Designing an antibody against the PH domain of diacylglycerol kinase delta

A protein surface that mixes charge with exposed hydrocarbon poses an awkward problem. Covering the nonpolar groups is favorable, but nearby charges lose some of their water in the process and need partners in return. Our site, on the PH domain of mouse diacylglycerol kinase delta, is of this kind: its strands and loops carry lysines and arginines alongside acidic residues and isoleucines.

The target sequence is: TILKEGMLTKQNNSFQRSKRRYFKLRGRTLYYAKTAKSIIFDEVDLTDASVAESSTKNVNNSFTVITPCRKLILCADNRKEMEDWIAALKTVQN

The binder is an antibody Fv, which starts as: VH: QVQLQQSAAELARPGASVKMSCKASGYTASHRHIHWVKQRPGQGLEWIGYIMWFDGFAEYNQNFKDKTTLTADKSSSTAYMQLNSLTSEDSAVYYCARANYRGLLEYWGQGTLVTVSA VL: DIVLTQSPASLAVSLGQRATISCRASESLVFDGDDDFNWFQQTPGQPPKLLIYGASNLASGVPARFSGSGSGTDFSLNIHPMEEDDTAMYFCQQSFGLPFTFGGGTKLEIK

A model of the two together, with the target as the first chain:
């Protein structure tokens, strides 16, 4: 069962530009793909993850998901969506 | 280097079920998805779905959602496909394929022939 | 579902000449500047073999006489010069969206 899904802007900590990705939260795993209709090409295990709002100059509605292996910086389309994502992610991280 | 070994041909009666396997070797310790594809004799290719090794998450072609069940055993590097309620329309060769690092279907098994007859 | 319309269904080409196979997608296959469109070859009794990915990139081990072109919705596979080993079925395939779909196939033969 999908707990939450939708498009988010994904930023890496590299020099690569931000990319739009379609995310699906299921169980304790966050999956993502190019679009809603695309094959899932990556997954993030949320065991021991932390989730927190993040903001930088000129980037609103940003939050960070940190796991032992990865750091994801994600931007929602608006504050409501960001808050909904953070709430959903915090529900499964424990 | 990467190899997919599929189980032997199946001969089954209408209404039965069969379960076939696809054992991955080579770089199969990686977390690449296993896809399944149907090909009826002398006909084209139909994508059935794929399964992820991590937690067994699968996505199906709607046409196969009620016909097939995909499972995977990460410890043995083996993926499985079960076909239920067999009819003559299920007589086909079934391929497993593993995506390469780009997500492309580069590595294919040899196919498992399923023949459904009375 | 994304429909791939492949033409011709059958093609006979003299040894050494050029074979051209076309595939049209029911919607654009471009995402983030790349075409999620591929070509496969299948000889009798064998699994499909990836020939071209991303519309125009040769897969590993594929001879340079194979080439792909096109973008968006219209794509072509070109074989020049035609050789005996190229007698096979050819399928286009999209990996843009689920379900993955294939074209109906083109049977290519030596004339």
């Amino acid at each position: 069962t999908i707990l939450k899904e939708g498009m988010l802007t994904k930023q890496n900590n590299s020099f690569q530009r931000s990319k739009r990705r379609y995310f699906k939260l299921r169980g304790r795993t966050l999956y993502y793909a190019k679009t809603a209709k695309s094959i899932i090409f990556d997954e993030v295990d949320l065991t021991d993850a932390s989730v927190a709002e993040s903001s930088t100059k000129n980037v609103n509605n940003s939050f960070t998901v940190i796991t032992p292996c990865r750091k994801l910086i994600l931007c929602a389309d608006n504050r409501k969506e960001m808050e909904d994502w953070i709430a959903a992610l915090k529900t499964v991280q424990n | 280097q990467v190899q997919l070994q599929q189980s032997a041909a199946e001969l089954a009666r209408p209404g039965a079920s069969v379960k076939m396997s696809c054992k991955a070797s080579g770089y199969t310790a990686s977390h690449r998805h296993i896809h399944w594809v149907k090909q009826r004799p002398g006909q084209g290719l139909e994508w059935i779905g794929y399964i992820m090794w991590f937690d067994g998450f699968a996505e199906y072609n709607q046409n196969f959602k009620d016909k097939t069940t995909l499972t995977a055993d990460k410890s043995s590097s083996t993926a499985y496909m079960q076909l239920n309620s067999l009819t003559s329309e299920d007589s086909a060769v079934y391929y497993c394929a593993r995506a390469n690092y780009r997500g492309l279907l580069e590595y294919w098994g040899q196919g498992t022939l399923v023949t459904v007859s009375a | 579902d994304i429909v791939l319309t492949q033409s011709p269904a059958s093609l006979a080409v003299s040894l050494g000449q050029r074979a051209t196979i076309s595939c049209r997608a029911s919607e654009s296959l471009v995402f983030d500047g790349d075409d999620d469109f591929n070509w496969f070859q299948q000889t009798p009794g064998q699994p499909p073999k990836l020939l071209i990915y991303g519309a125009s990139n040769l897969a590993s081990g594929v001879p340079a006489r194979f080439s792909g072109s096109g973008s968006g919705t219209d794509f072509s596979l070109n074989i020049h010069p035609m050789e005996e080993d190229d007698t096979a079925m050819y399928f286009c395939q999209q990996s843009f969206g689920l379900p993955f779909t294939f074209g109906g196939g083109t049977k290519l033969e030596i004339k």

Heavy-chain residues carry the prefix H:, light-chain residues carry L:, and residues with no prefix belong to the target. Numbering runs sequentially along each chain and follows no antibody scheme. All structures and binding effects here are computed predictions, not measurements. Each variant is made from, and compared with, the best design so far, which we call the parent.

In the starting model, H:H33, H:Y50, L:L98 and L:F100 gather around target I39. Heavy-chain CDR2 also reaches across the strands, from K24 and R26 to E43 and D45, while light-chain CDR1 meets K34 and T35.

1. Let's talk about H:E59V. It is predicted to hurt binding. In the parent, this glutamate of heavy-chain CDR2 forms a salt bridge with target K24. Valine is short and uncharged, so it cannot keep that pairing. The variant yields no reliable model of the complex, which leaves the lost bridge as a likely cause that we cannot inspect.

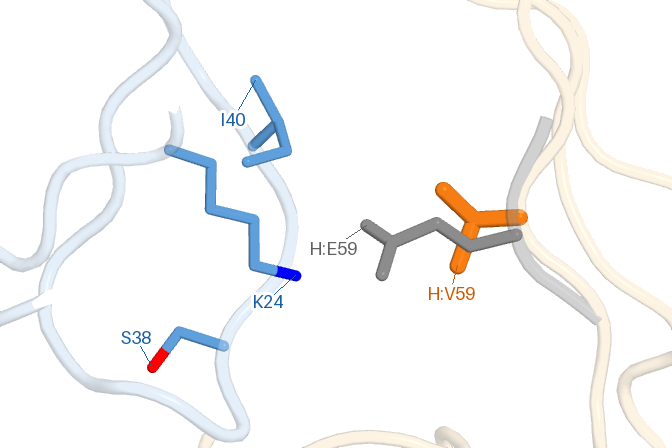
H:E59V is laid onto the parent's pose near target K24, S38 and I40, with the old side chain gray, the new one orange and target residues blue. Each close-up shows one of several predicted models, with close polar atoms joined by dashes; only those that persist from model to model count as bonds in the text.

2. The predicted effect of L:F96V on binding, judged against the parent, is a reduction. L:F96, in light-chain CDR3, hydrogen bonds to target S38 through its backbone, and the variant cannot be placed on the target with confidence. Valine has the same backbone groups, so that contact alone does not explain the loss. Perhaps the ring helps the loop hold its shape.

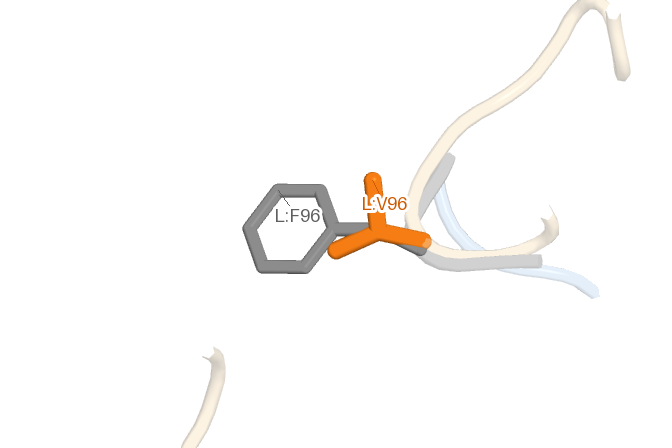
The site of L:F96V is shown, with no target residue close enough to be drawn.

3. L:E27P weakens predicted binding. This glutamate in light-chain CDR1 has no lasting contact with the target, and the variant's binding geometry is uncertain, so contacts offer no explanation. Proline restricts the backbone and removes an amide hydrogen, which might disturb a loop whose other residues do reach the target.

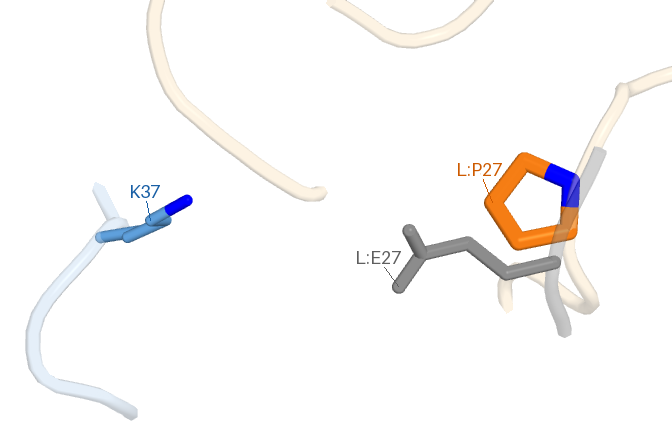
L:E27P is shown with target K37.

4. Applied to this binder, L:F31L is predicted to be beneficial. The phenylalanine, also in light-chain CDR1, rests against target K34 and T35, and leucine keeps both contacts. Since the partners are the same, the reason for the gain is unclear, although a smaller, more flexible hydrophobic group may fit them more comfortably. We carry L:F31L forward.

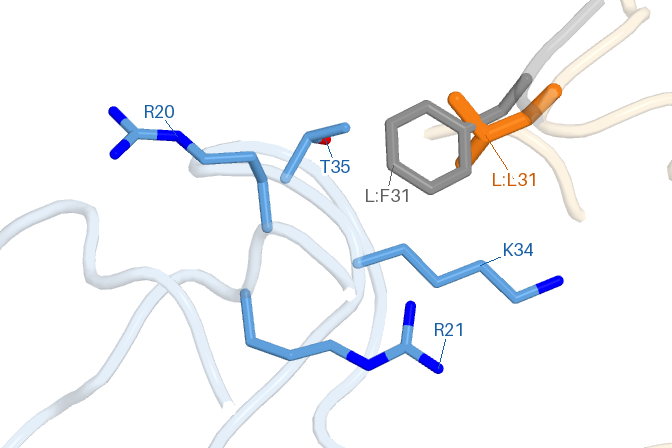
L:F31L is shown with target R20, R21, K34 and T35.

5. Now consider H:E59D, which hurts binding in the model. Aspartate keeps the charge but is one methylene shorter. The salt bridge with target K24 disappears, no stable contact replaces it, and L:L31 also loses its packing against T35. Taken with the valine variant, this suggests that position H:59 needs both a negative charge and the reach to deliver it.

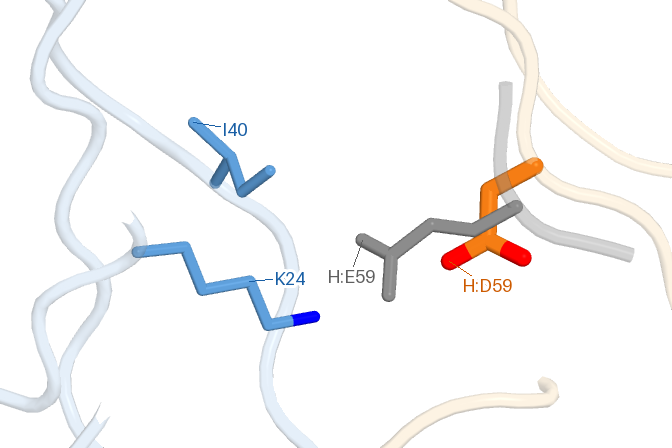
H:E59D is shown with target K24 and I40.

6. The computed effect of H:D55W is a large reduction in binding. In heavy-chain CDR2, this aspartate does two jobs, forming a salt bridge with target R26 and a hydrogen bond with Y31. With tryptophan, no dependable pose emerges. A bulky neutral ring cannot supply the charge, and it probably fits poorly where a small carboxylate serves two partners.

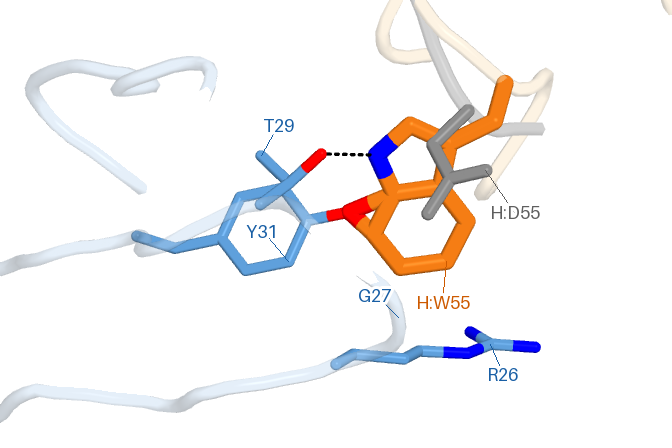
H:D55W is shown with target R26, G27, T29 and Y31.

7. L:D32E strengthens predicted binding. In the current parent, this aspartate of light-chain CDR1 pairs with target R21. Glutamate forms salt bridges with both R21 and K19, so the extra methylene plausibly gives the carboxylate better access to this basic patch. Notice that, as at H:59, the two acids are not interchangeable. L:D32E joins L:F31L in the parent.

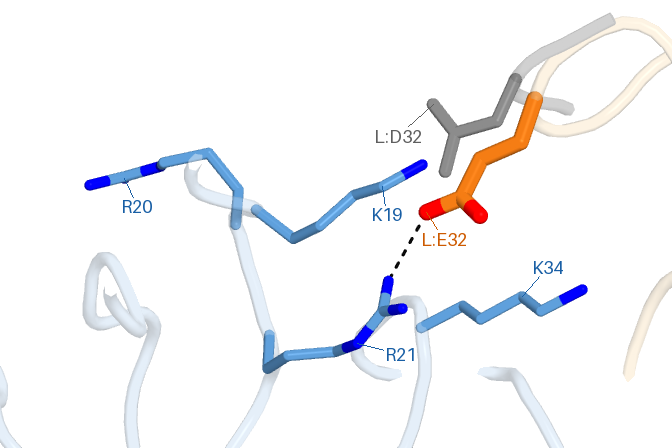
L:D32E is shown with target K19, R20, R21 and K34.

8. In this parent, L:F96N is predicted to be strongly detrimental. The phenylalanine now only grazes target S38, and asparagine does the same. The differences lie elsewhere: L:D35 and L:D36 gain salt bridges with K34, while L:L31 loses its packing on K34 and H:F57 its packing on Y31. Both replacements of L:F96 do worse, which suggests an indirect, structural role for the ring.

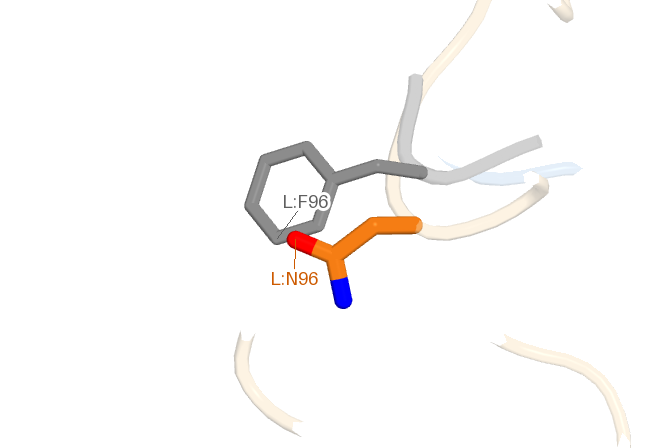
The site of L:F96N is shown, with no target residue near enough to appear.

9. Let's look at H:F57Y. It leaves predicted binding about the same. The phenylalanine in heavy-chain CDR2 lies against target R26, Y31 and I40. Tyrosine keeps R26 and I40, trades Y31 for I2 and hydrogen bonds to K24, while H:D55 gains a backbone hydrogen bond to R26. New hydrogen bonds may merely repay the cost of taking polar groups out of water. The parent keeps phenylalanine.

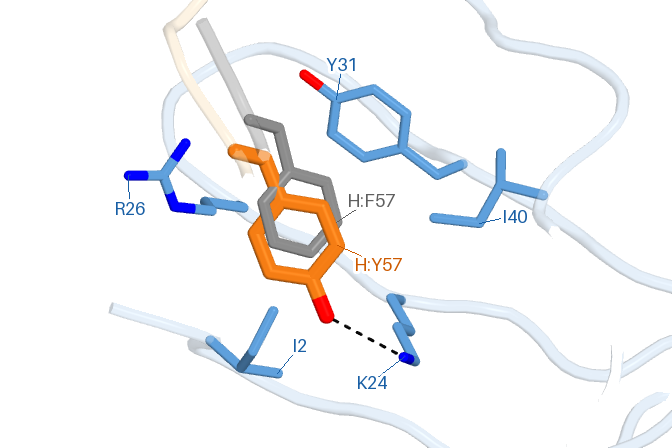
H:F57Y is shown with target I2, K24, R26, Y31 and I40.

10. Judged against the parent, the predicted effect of H:F54R is an improvement. This position in heavy-chain CDR2 sets a nonpolar ring against target T29 and two acids, E43 and D45. Arginine still packs against T29 and D45, and it forms salt bridges with both acids. Elsewhere, H:F57 gains contact with K24, while H:H33 loses its packing on I39 and its hydrogen bond to the I40 backbone. Matching the local charge appears to outweigh those losses, and we carry H:F54R forward.

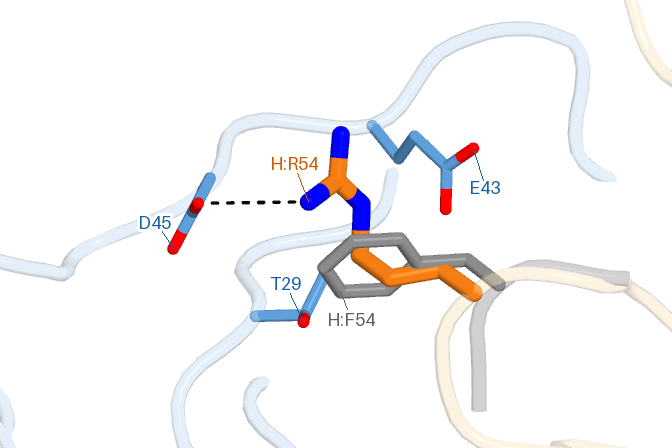
H:F54R is shown with target T29, E43 and D45.

11. H:H35R greatly weakens modelled binding. The histidine, in heavy-chain CDR1, only brushes target I39. Arginine packs against it, H:H33 regains contact with it, and H:R32 gains a salt bridge with D42. On the light chain, however, L:L31 and L:E32 both lose their packing on K34, and L:E32 loses its bridge to R21. These losses, or the cost of placing a charge beside an isoleucine, may account for the result.

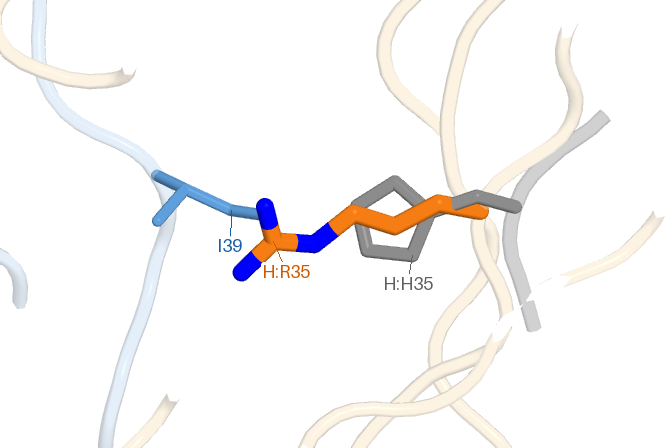
H:H35R is shown with target I39.

12. Applied to the same parent, H:Y50W is predicted to be very harmful to binding. This tyrosine of heavy-chain CDR2 packs against target I39 and hydrogen bonds to the backbone of I40. Tryptophan touches both isoleucines but loses the hydrogen bond. H:H33 picks up a bond to that backbone, and L:E32 leaves K34. A larger aromatic surface seems a poor substitute for a well-placed hydroxyl.

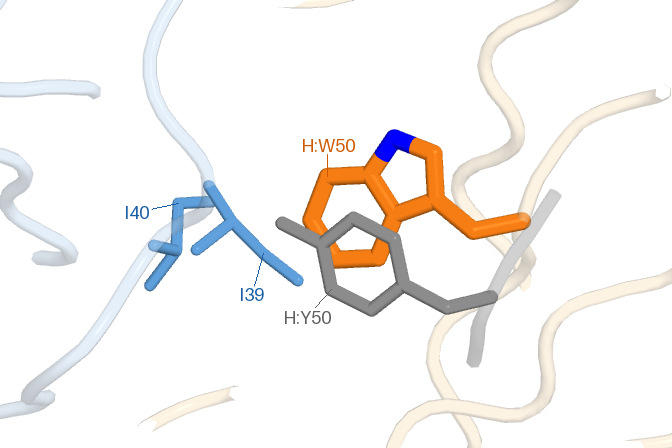
H:Y50W is shown with target I39 and I40.

13. Let's turn to H:Y50E. It is predicted to hurt binding badly. No trustworthy pose is available to set against the tyrosine's contacts with target I39 and I40. Glutamate can hydrogen bond, but it lacks the ring and would put a charge beside nonpolar side chains, so polarity alone is probably insufficient here.

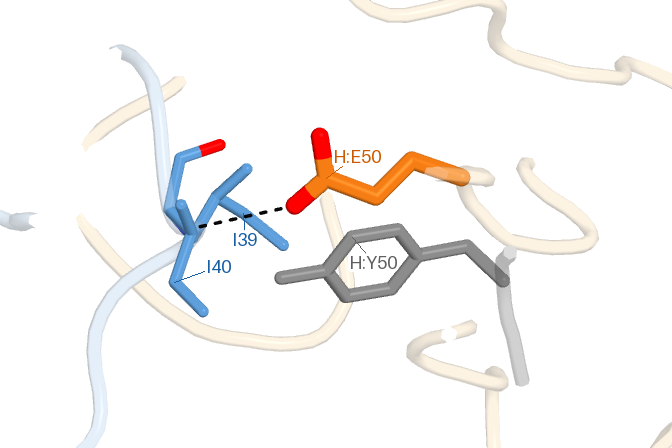
H:Y50E is shown with target I39 and I40.

14. The expected effect of L:F100N on binding is a large reduction. This phenylalanine in light-chain CDR3 contacts target I39, and so does asparagine. Around it the interface shifts: H:W47 meets I39, L:E32 hydrogen bonds to the R20 backbone and L:D36 pairs with K34, while H:F57 loses K24 and L:E32 loses K34. A contact can survive and still be worth less, since a small polar amide presumably shields isoleucine less well than a phenyl ring.

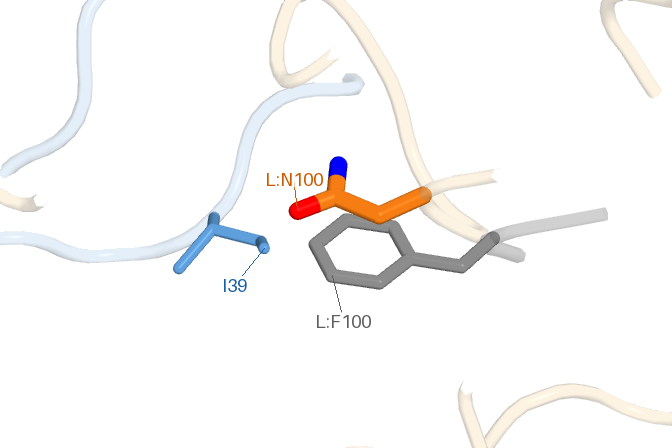
L:F100N is shown with target I39.

15. H:R54E sharply weakens predicted binding. Arginine's salt bridges with target E43 and D45 vanish, along with its packing, and glutamate makes only glancing contact with E43. H:F57 loses I2 and Y31, and L:E32 loses K34. New contacts from H:H33 to the I40 backbone, H:H35 to I39 and L:D36 to K34 do not compensate. At H:54, positive now ranks above neutral and negative fares badly, as we would expect opposite an acidic patch.

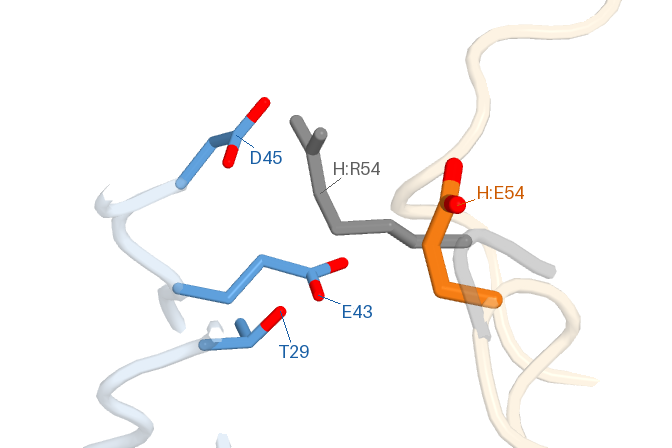
H:R54E is shown with target T29, E43 and D45.

16. In this binder, L:E32R is predicted to be detrimental. In the current parent, the glutamate bridges to target R21 and packs against K34. Arginine only skims K34, and neighboring L:L31 loses its packing there too, although H:H33 recovers its contacts with I39 and I40. Repulsion from the basic patch is a reasonable inference, given that both acids tried here find a partner in R21.

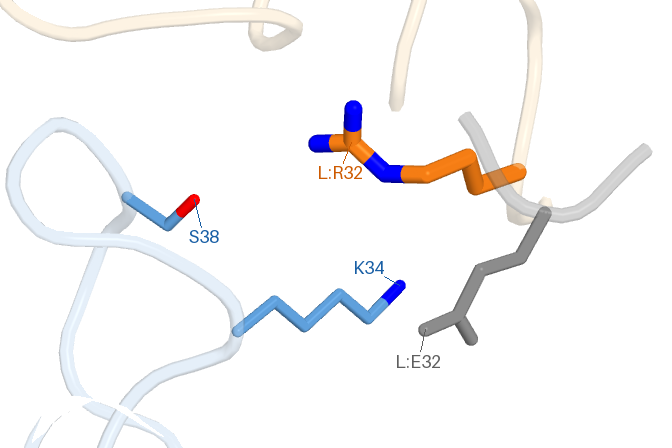
L:E32R is shown with target K34 and S38, with the parent laid onto the variant's pose.

17. Let's talk about H:Y50R. It hurts predicted binding severely. The variant has no convincing placement on the target, so we can only infer what becomes of the contacts with I39 and I40. Arginine offers hydrogen bond donors, but on a flexible, charged side chain. With tryptophan and glutamate also far worse, the position seems to need tyrosine's particular combination of size, ring and neutral hydroxyl.

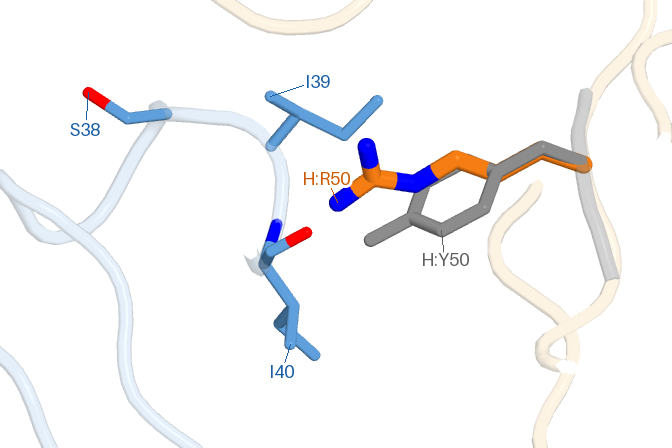
H:Y50R is laid onto the parent's pose beside target S38, I39 and I40.

The best design overall is L:F31L/L:D32E/H:F54R, with the sequence: VH: QVQLQQSAAELARPGASVKMSCKASGYTASHRHIHWVKQRPGQGLEWIGYIMWRDGFAEYNQNFKDKTTLTADKSSSTAYMQLNSLTSEDSAVYYCARANYRGLLEYWGQGTLVTVSA VL: DIVLTQSPASLAVSLGQRATISCRASESLVLEGDDDFNWFQQTPGQPPKLLIYGASNLASGVPARFSGSGSGTDFSLNIHPMEEDDTAMYFCQQSFGLPFTFGGGTKLEIK

Its predicted binding is far better than that of the starting design, and its modelled interface is moderately confident.

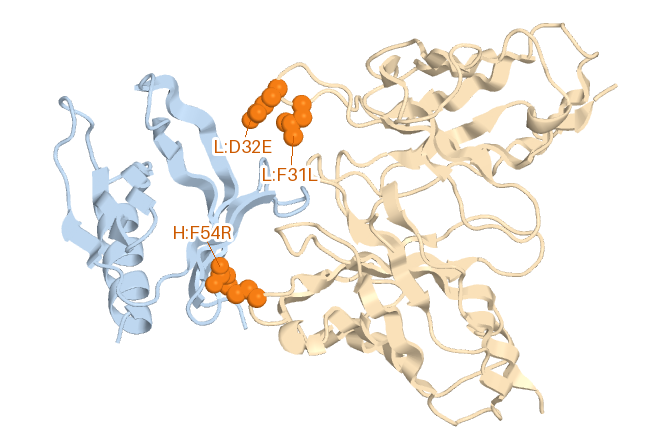
The whole final complex is shown with the target pale blue, the binder pale orange and the side chains of L:F31L/L:D32E/H:F54R as orange spheres.

What, then, does this target want from a binder? Around the loop bearing I39 and I40, the predictions favor uncharged, largely hydrophobic partners. Tyrosine at H:50 covers I39 and bonds to the I40 backbone, and phenylalanine at L:100 also packs on I39. Either phenylalanine or tyrosine serves at H:57, next to I40. H:M52 against Y31 and I40, and L:L98 along K37 to I39, complete this region, though neither is varied here.

Beyond that center, the predictions favor charges matched patch by patch, on side chains long enough to reach. That means glutamate at H:59 for K24, aspartate at H:55 for R26 and Y31, glutamate at L:32 for R21, and arginine at H:54 for E43 and D45. Against K34 and T35, they prefer leucine to phenylalanine at L:31.

They disfavor like charges facing each other, a shortened acid at H:59, a bulky ring at H:55, tryptophan at H:50, and new charged or small polar side chains around I39. They also advise against proline at L:27 and for keeping phenylalanine at L:96, two positions that seem to matter despite having little direct contact with the target.